The target is a GIY-YIG domain-containing protein from Bacillota.

Target sequence: MINNYKSSHVEKFKKLKAPEKDGFYTYILLCDDGSLYTGWTVNLAKRIDTHNSGSGAKYTSTRVPVDLVYYEEFDNRSEAMSREWHIKKMTREAKEQLITKL

Starting minibinder sequence: MSEETREEYRQILRDAIDSAIDRLDQAGDEAEAAFIIQYYLAFAAREVGGAEALKPLLSDEALSLLEKLYNGKPGVLDAEETQALFDEFSNQ

Predicted starting complex, target first:
Amino acid sequence: MINNYKSSHVEKFKKLKAPEKDGFYTYILLCDDGSLYTGWTVNLAKRIDTHNSGSGAKYTSTRVPVDLVYYEEFDNRSEAMSREWHIKKMTREAKEQLITKL
Amino acid sequence: MSEETREEYRQILRDAIDSAIDRLDQAGDEAEAAFIIQYYLAFAAREVGGAEALKPLLSDEALSLLEKLYNGKPGVLDAEETQALFDEFSNQ
Repeated sequence: MINNYKSSHVEKFKKLKAPEKDGFYTYILLCDDGSLYTGWTVNLAKRIDTHNSGSGAKYTSTRVPVDLVYYEEFDNRSEAMSREWHIKKMTREAKEQLITKL
Repeated sequence: MSEETREEYRQILRDAIDSAIDRLDQAGDEAEAAFIIQYYLAFAAREVGGAEALKPLLSDEALSLLEKLYNGKPGVLDAEETQALFDEFSNQ
């Protein structure tokens, strides 16, 4: 099955438990279609719940369920947003290397 | 500017708008929403190499606002200026 083949390649990423505390986070989600979504937020656990309810983002609303596979915490919003923009421009390969170095 | 480059730039502008919209529910007030919007519009301008690169796509008014934002930092535009630039990006 083509879907199982794609899923087996992507399922090698470790699924992470999201911090429940407030902060400034840049994160990567593994979507149901195997794609990677990059975002930032002040509460990562709540944001992931919002994504999985179908209300998180246009991109993820048709690609639920999503799993957290990477995050970084910052001291302020601007650092988290800047990192998020940088990561979203990375190639798929670069994002995978970033995720697996955890 | 080639047709391929023009469409590439339009997609960058649309991606900036989509990113901003997806995060507006995290703003506690209008000023915070304006900061979030300005970050993504500035990121888009940086990606294409500066506001001047968008001259074929944007009105003169929008270019002036984007240059103010690009040469300054997020927070430099007030809410009306931010909305005007947001609307221009959204119409691409």

All structures and binding outcomes here are computed predictions, and none has been checked by experiment.

## Candidate 1: Y40F

The starting design is the first template, the design that each candidate is built from and compared with. Its Y40, in helix 2, hydrogen-bonds to target W40 and E84 and packs against M81, E84 and W85. Y40F is predicted to weaken binding drastically. The binder can no longer be placed reliably, suggesting that the hydroxyl's hydrogen bonds anchor the interface.

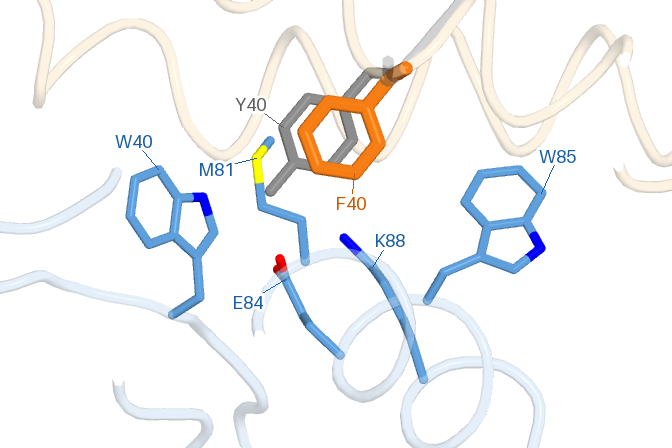
Y40F, with the old side chain in gray, the new one in orange, and target W40, M81, E84, W85 and K88 in blue. Throughout, dashed lines are the polar contacts of just the one model drawn; the text goes by what most predictions agree on, which may be fewer bonds.

## Candidate 2: Y39I

Y39I replaces a helix 2 tyrosine resting on target S78 and M81. Predicted affinity is about the same, and the template stays. Isoleucine retains only the M81 contact, while binder D15 gains a salt bridge to target K89. The ring appears dispensable.

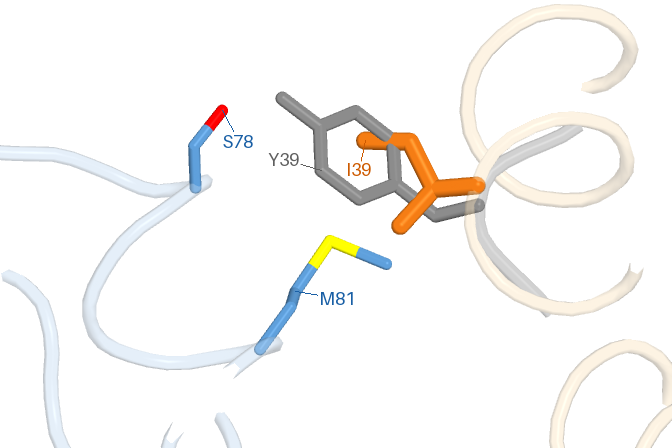
Y39I beside target S78 and M81.

## Candidate 3: Y39Q

Y39Q swaps the same tyrosine, on target S78 and M81, for an amide. This is expected to enhance affinity, and the candidate becomes the template. Glutamine still touches M81 and adds a hydrogen bond to S78, a plausible advantage over isoleucine. Elsewhere, binder D15, A16 and F35 gain contacts with target K89, W85 and R77 respectively, while binder D22 loses contacts.

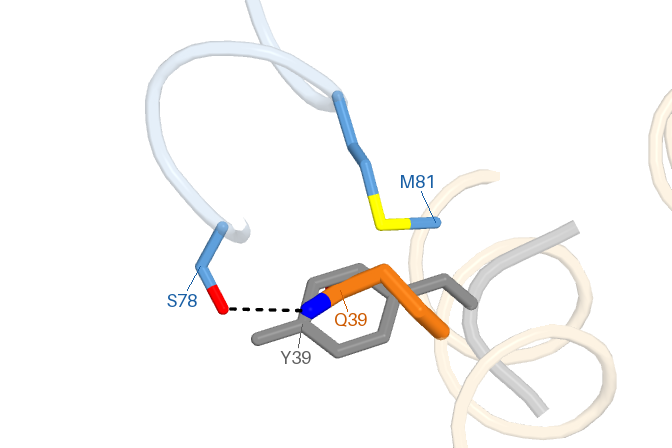
Y39Q beside target S78 and M81.

## Candidate 4: R23L

Binder R23, in helix 1, hydrogen-bonds to target Y37 and the T38 backbone, packs against W40 and pairs with E84, though it sits near the positive K88. R23L is predicted to diminish binding and is dropped. Leucine keeps only the W40 contact, probably too little to repay the lost polar interactions.

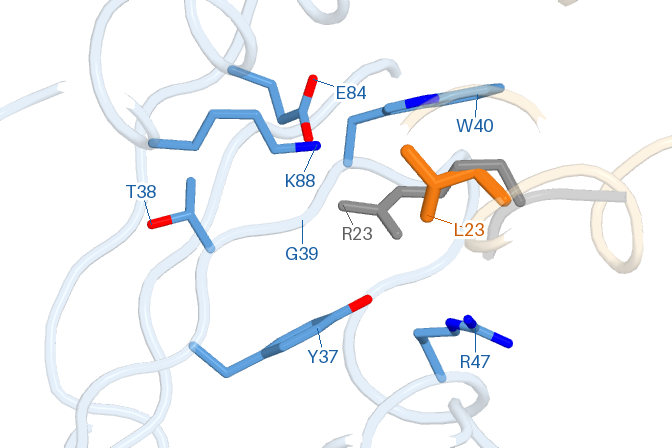
R23L among target Y37, T38, W40, E84 and K88.

## Candidate 5: F43H

In helix 2, F43 lies across target M81, S82 and W85. F43H is expected to reduce affinity, so phenylalanine stays. Histidine loses M81, although binder D22 regains its earlier contacts. A smaller, more polar ring likely suits this largely hydrophobic patch less well.

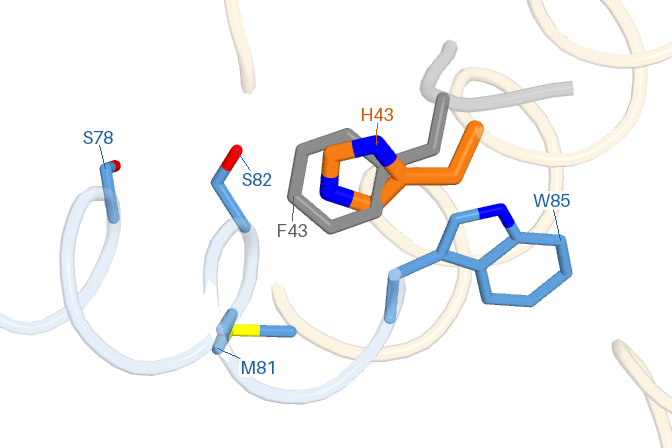
F43H against target M81, S82 and W85.

## Candidate 6: F35Y

F35Y adds a hydroxyl to a helix 2 ring that leans on target R77. Predicted binding is essentially unchanged, and the mutation is not kept. Tyrosine makes the same contact, with no apparent partner for its hydroxyl.

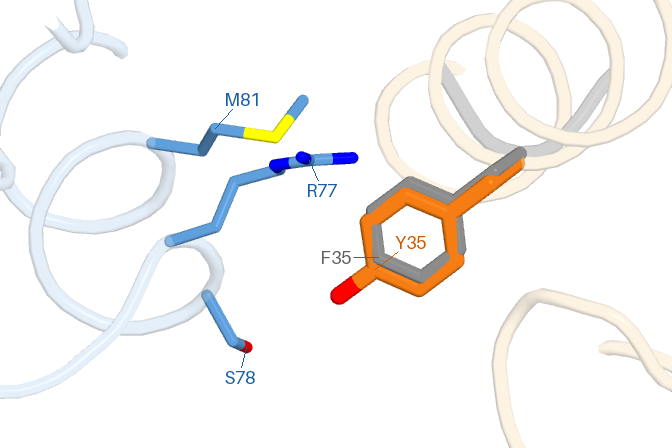
F35Y near target R77, S78 and M81.

## Candidate 7: Q26S

Binder Q26, in helix 1, hydrogen-bonds to target T41 and the W40 backbone, and touches T41 and R47. Q26S is predicted to weaken binding and is set aside. Serine bonds only to target R47, and binder I36 slips off target W40. Serine is probably too short to reach glutamine's hydrogen-bond partners.

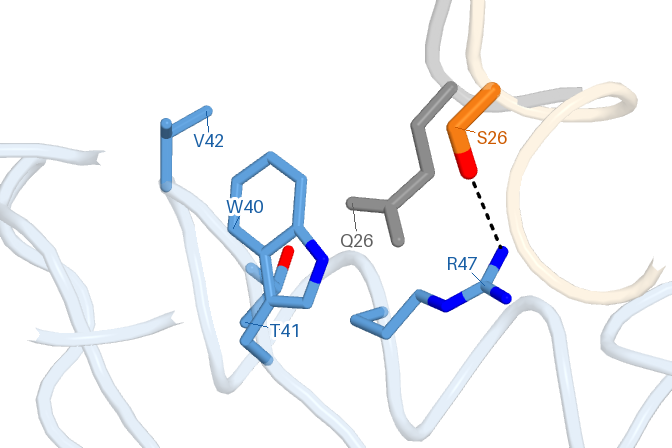
Q26S near target W40, T41 and R47.

## Candidate 8: E47N

E47N neutralizes a helix 2 glutamate that hydrogen-bonds to target W85 and forms a salt bridge with K89. The mutation is expected to reduce affinity, so the template stands. Asparagine still bonds to W85 but loses K89, which points to the value of the charge pair.

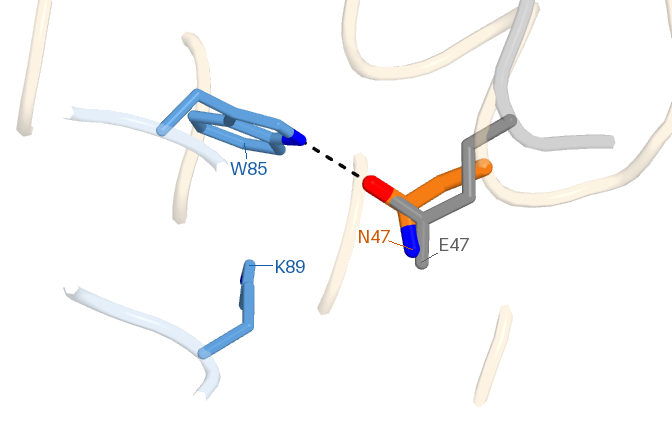
E47N beside target W85 and K89.

## Candidate 9: Q26Y

Q26Y puts a ring in place of the amide that bonds to target W40 and T41. It is predicted to diminish binding, and glutamine remains. Tyrosine rests against target T41 and R47 without those hydrogen bonds, so bulk seems a poor substitute for them.

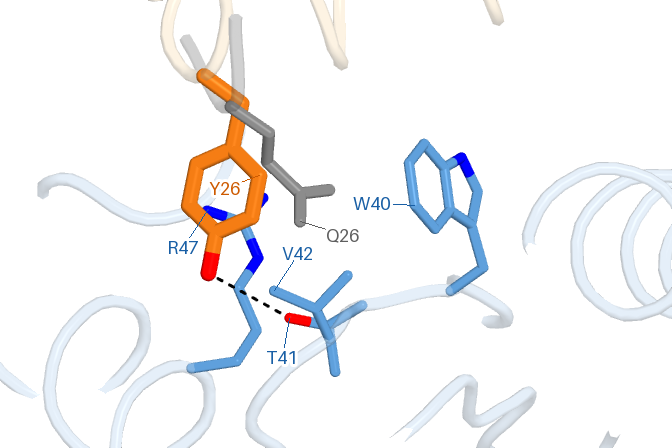
Q26Y near target W40, T41 and R47.

## Candidate 10: R23E

R23E reverses the charge of the arginine that pairs with target E84, lies near K88 and contacts Y37, T38 and W40. The reversal is predicted to strengthen binding and joins the template. Glutamate keeps the Y37 and W40 contacts and forms a salt bridge with target R47. That bridge, plus relief from K88 repulsion, may outweigh both the nearby negative E84 and a lost bridge between binder E32 and target R77.

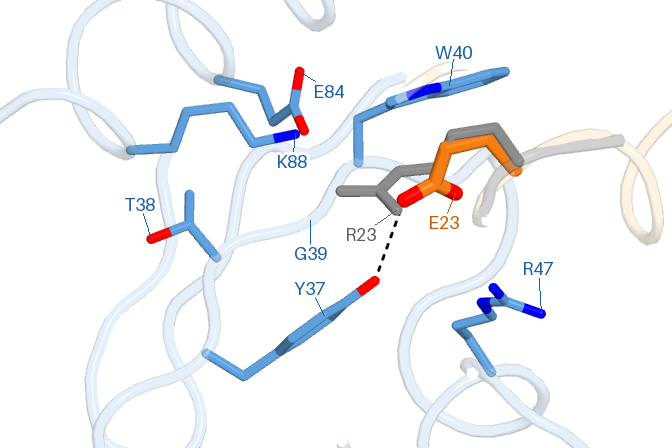
R23E among target Y37, W40, R47, E84 and K88.

## Candidate 11: E23L and E47M

E23L and E47M replace two glutamates, the first contacting target Y37, W40 and R47, the second target W85 and K89. Together they are expected to reduce affinity sharply, and neither is kept. No dependable complex emerges. Removing salt bridges from both helices may be responsible, but each mutation's share is unknown.

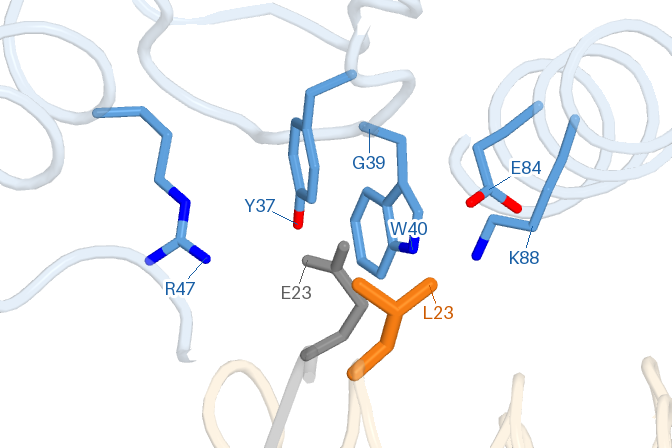
E23L, one of the paired mutations, with target Y37, W40 and R47.

## Candidate 12: A16Q

Binder A16, in helix 1, sits against target W85. A16Q is predicted to weaken binding severely and is discarded. The binder's position becomes uncertain, perhaps because glutamine cannot fit a space that suits a methyl group.

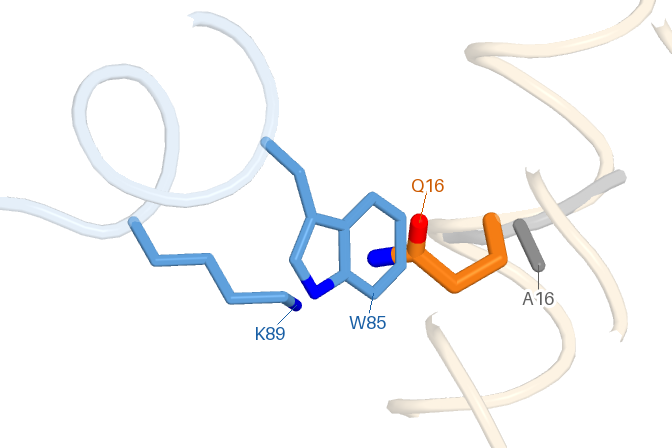
A16Q laid onto the template's pose, beside target W85 and K89.

## Candidate 13: D22L

D22L changes a helix 1 aspartate that touches target A57 in the current template. It is predicted to diminish binding, so aspartate stays. Leucine only grazes target Y37, R47, A57 and Y59, and likely adds hydrophobic surface without burying it.

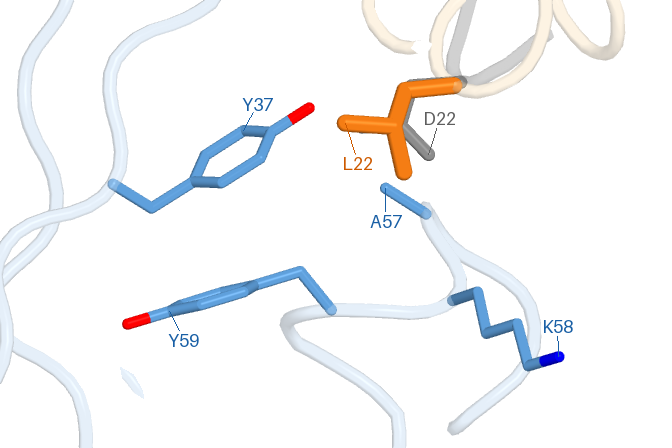
D22L near target Y37, A57, K58 and Y59.

## Candidate 14: E23F and F35D

E23F replaces the glutamate contacting target Y37, W40 and R47, while F35D replaces the ring on target R77. The pair is predicted to boost binding, and both enter the template. Binder F23 packs against target G39, W40 and E84, a broader fit than leucine managed. Binder D35 and E32 both form salt bridges with target R77. Better packing and better charge matching could each contribute, but neither mutation is tested alone.

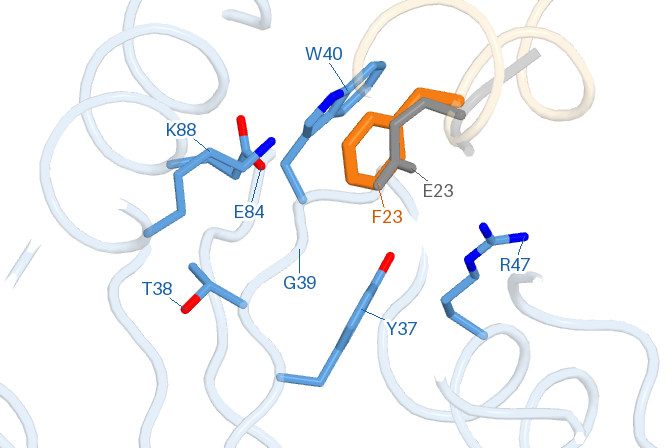
E23F, one of the paired mutations, with target G39, W40 and E84.

## Candidate 15: Q26N

Q26N shortens the side chain that bonds to target W40 and T41 and touches R47. Expected affinity holds about level, and the template is unchanged. Asparagine loses the R47 contact but preserves the hydrogen bonds, which likely sets it apart from serine and tyrosine.

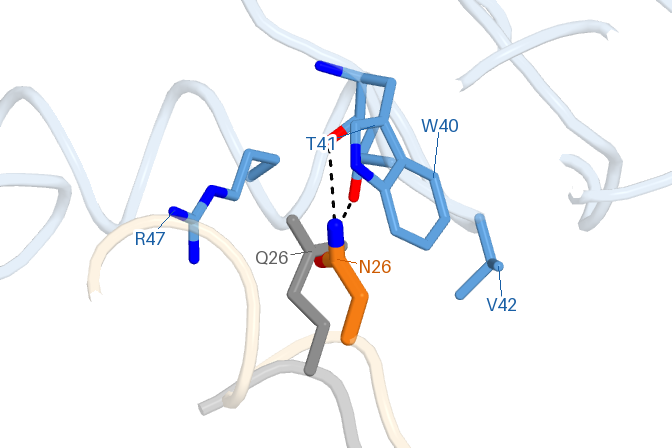
Q26N near target W40, T41 and R47.

## Candidate 16: S19E and F43Y

Binder S19, in helix 1, hydrogen-bonds to target K88, and binder F43 covers target M81, S82 and W85. Combining S19E with F43Y is expected to reduce affinity, so both are dropped. The tyrosine keeps the ring's contacts and bonds to the target S82 backbone. The glutamate pairs with target K88 but approaches E84. That repulsion might offset the gains, though the two mutations cannot be judged separately.

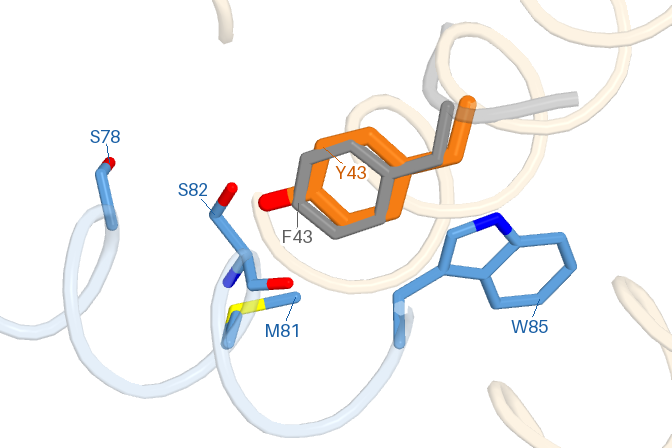
F43Y, one of the paired mutations, against target M81, S82 and W85.

## Candidate 17: Y40M

Y40M removes the tyrosine that bonds to target W40 and E84 and packs against M81 and W85. It is predicted to diminish binding greatly and is rejected. Methionine still reaches M81 and W85 but, like phenylalanine, lacks the hydroxyl. Hydrophobic contact alone appears insufficient here.

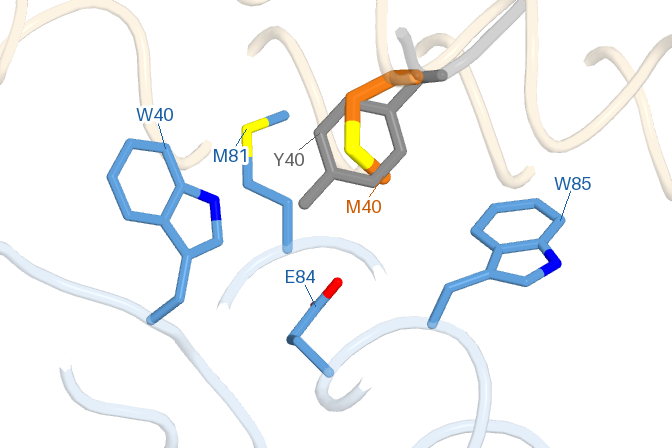
Y40M among target W40, M81, E84 and W85.

## Candidate 18: I36V

In helix 2, I36 nestles against target W40 and M81. Trimming it with I36V is predicted to weaken binding, so isoleucine stays. Valine touches target R77 and M81 but misses W40, and binder F23 and Q26 also lose some packing. The extra carbon may keep this whole cluster snug.

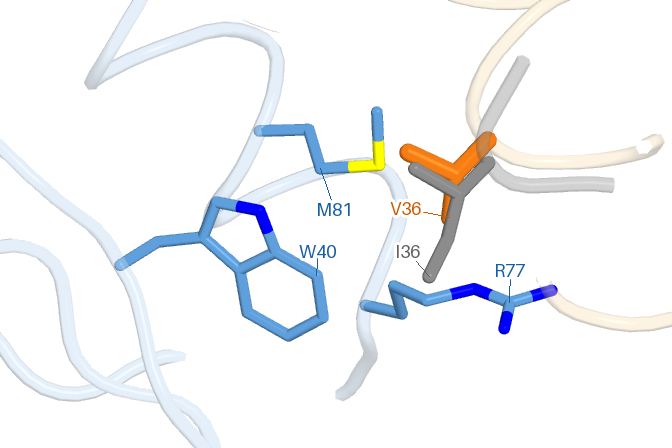
I36V among target W40, R77 and M81.

## Candidate 19: S19L

S19L replaces the serine that hydrogen-bonds to target K88. The mutation is expected to reduce affinity and is not adopted. Leucine lies against target W85 and K88, which apparently fails to make up for losing a small polar partner.

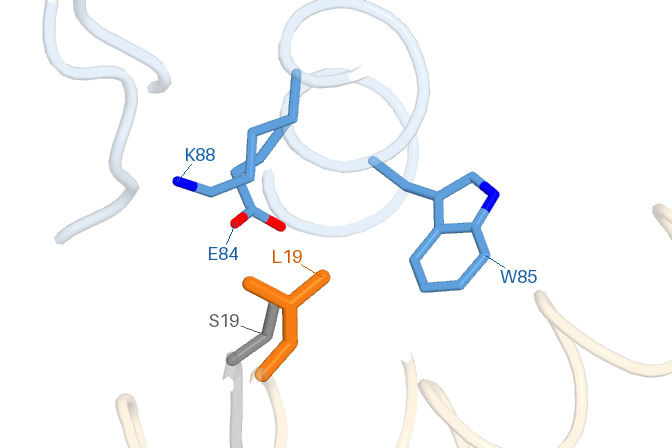
S19L near target E84, W85 and K88.

## What this target wants

The best design overall is candidate 14, which differs from the start by R23F, F35D and Y39Q. It is predicted to bind far more strongly than the start, with a confidently modelled interface.

Final sequence: MSEETREEYRQILRDAIDSAIDFLDQAGDEAEAADIIQQYLAFAAREVGGAEALKPLLSDEALSLLEKLYNGKPGVLDAEETQALFDEFSNQ

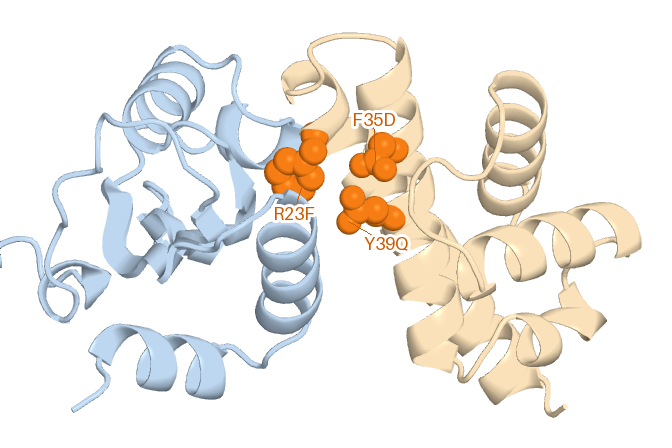
The final complex, with the target in pale blue, the binder in pale orange and the side chains that differ from the start as orange spheres.

The predictions favor a close-fitting core over target W40, M81 and W85. On the binder, that means tyrosine at 40 with its hydroxyl bonded to target W40 and E84, isoleucine at 36, phenylalanine at 43 and a small alanine at 16. At position 23, glutamate outranks arginine and leucine falls below it, while phenylalanine does best when accompanied by binder D35.

Around the core, the predictions favor well-matched polar groups: an amide at 26 for target T41 and the W40 backbone, glutamine at 39 for target S78, and serine at 19 for target K88. Acidic side chains meet the target's positive charges, with binder D15 and E47 at target K89, binder D25 at target R47, and binder E32 and D35 at target R77.

Above all, the predictions argue against removing the hydroxyl at binder position 40, putting a long side chain at 16, or trading glutamates at 23 and 47 for leucine and methionine together. They also disfavor smaller side chains at 36 and 43, leucine at 19 or 22, and loss of the amide at 26 or the charge at 47.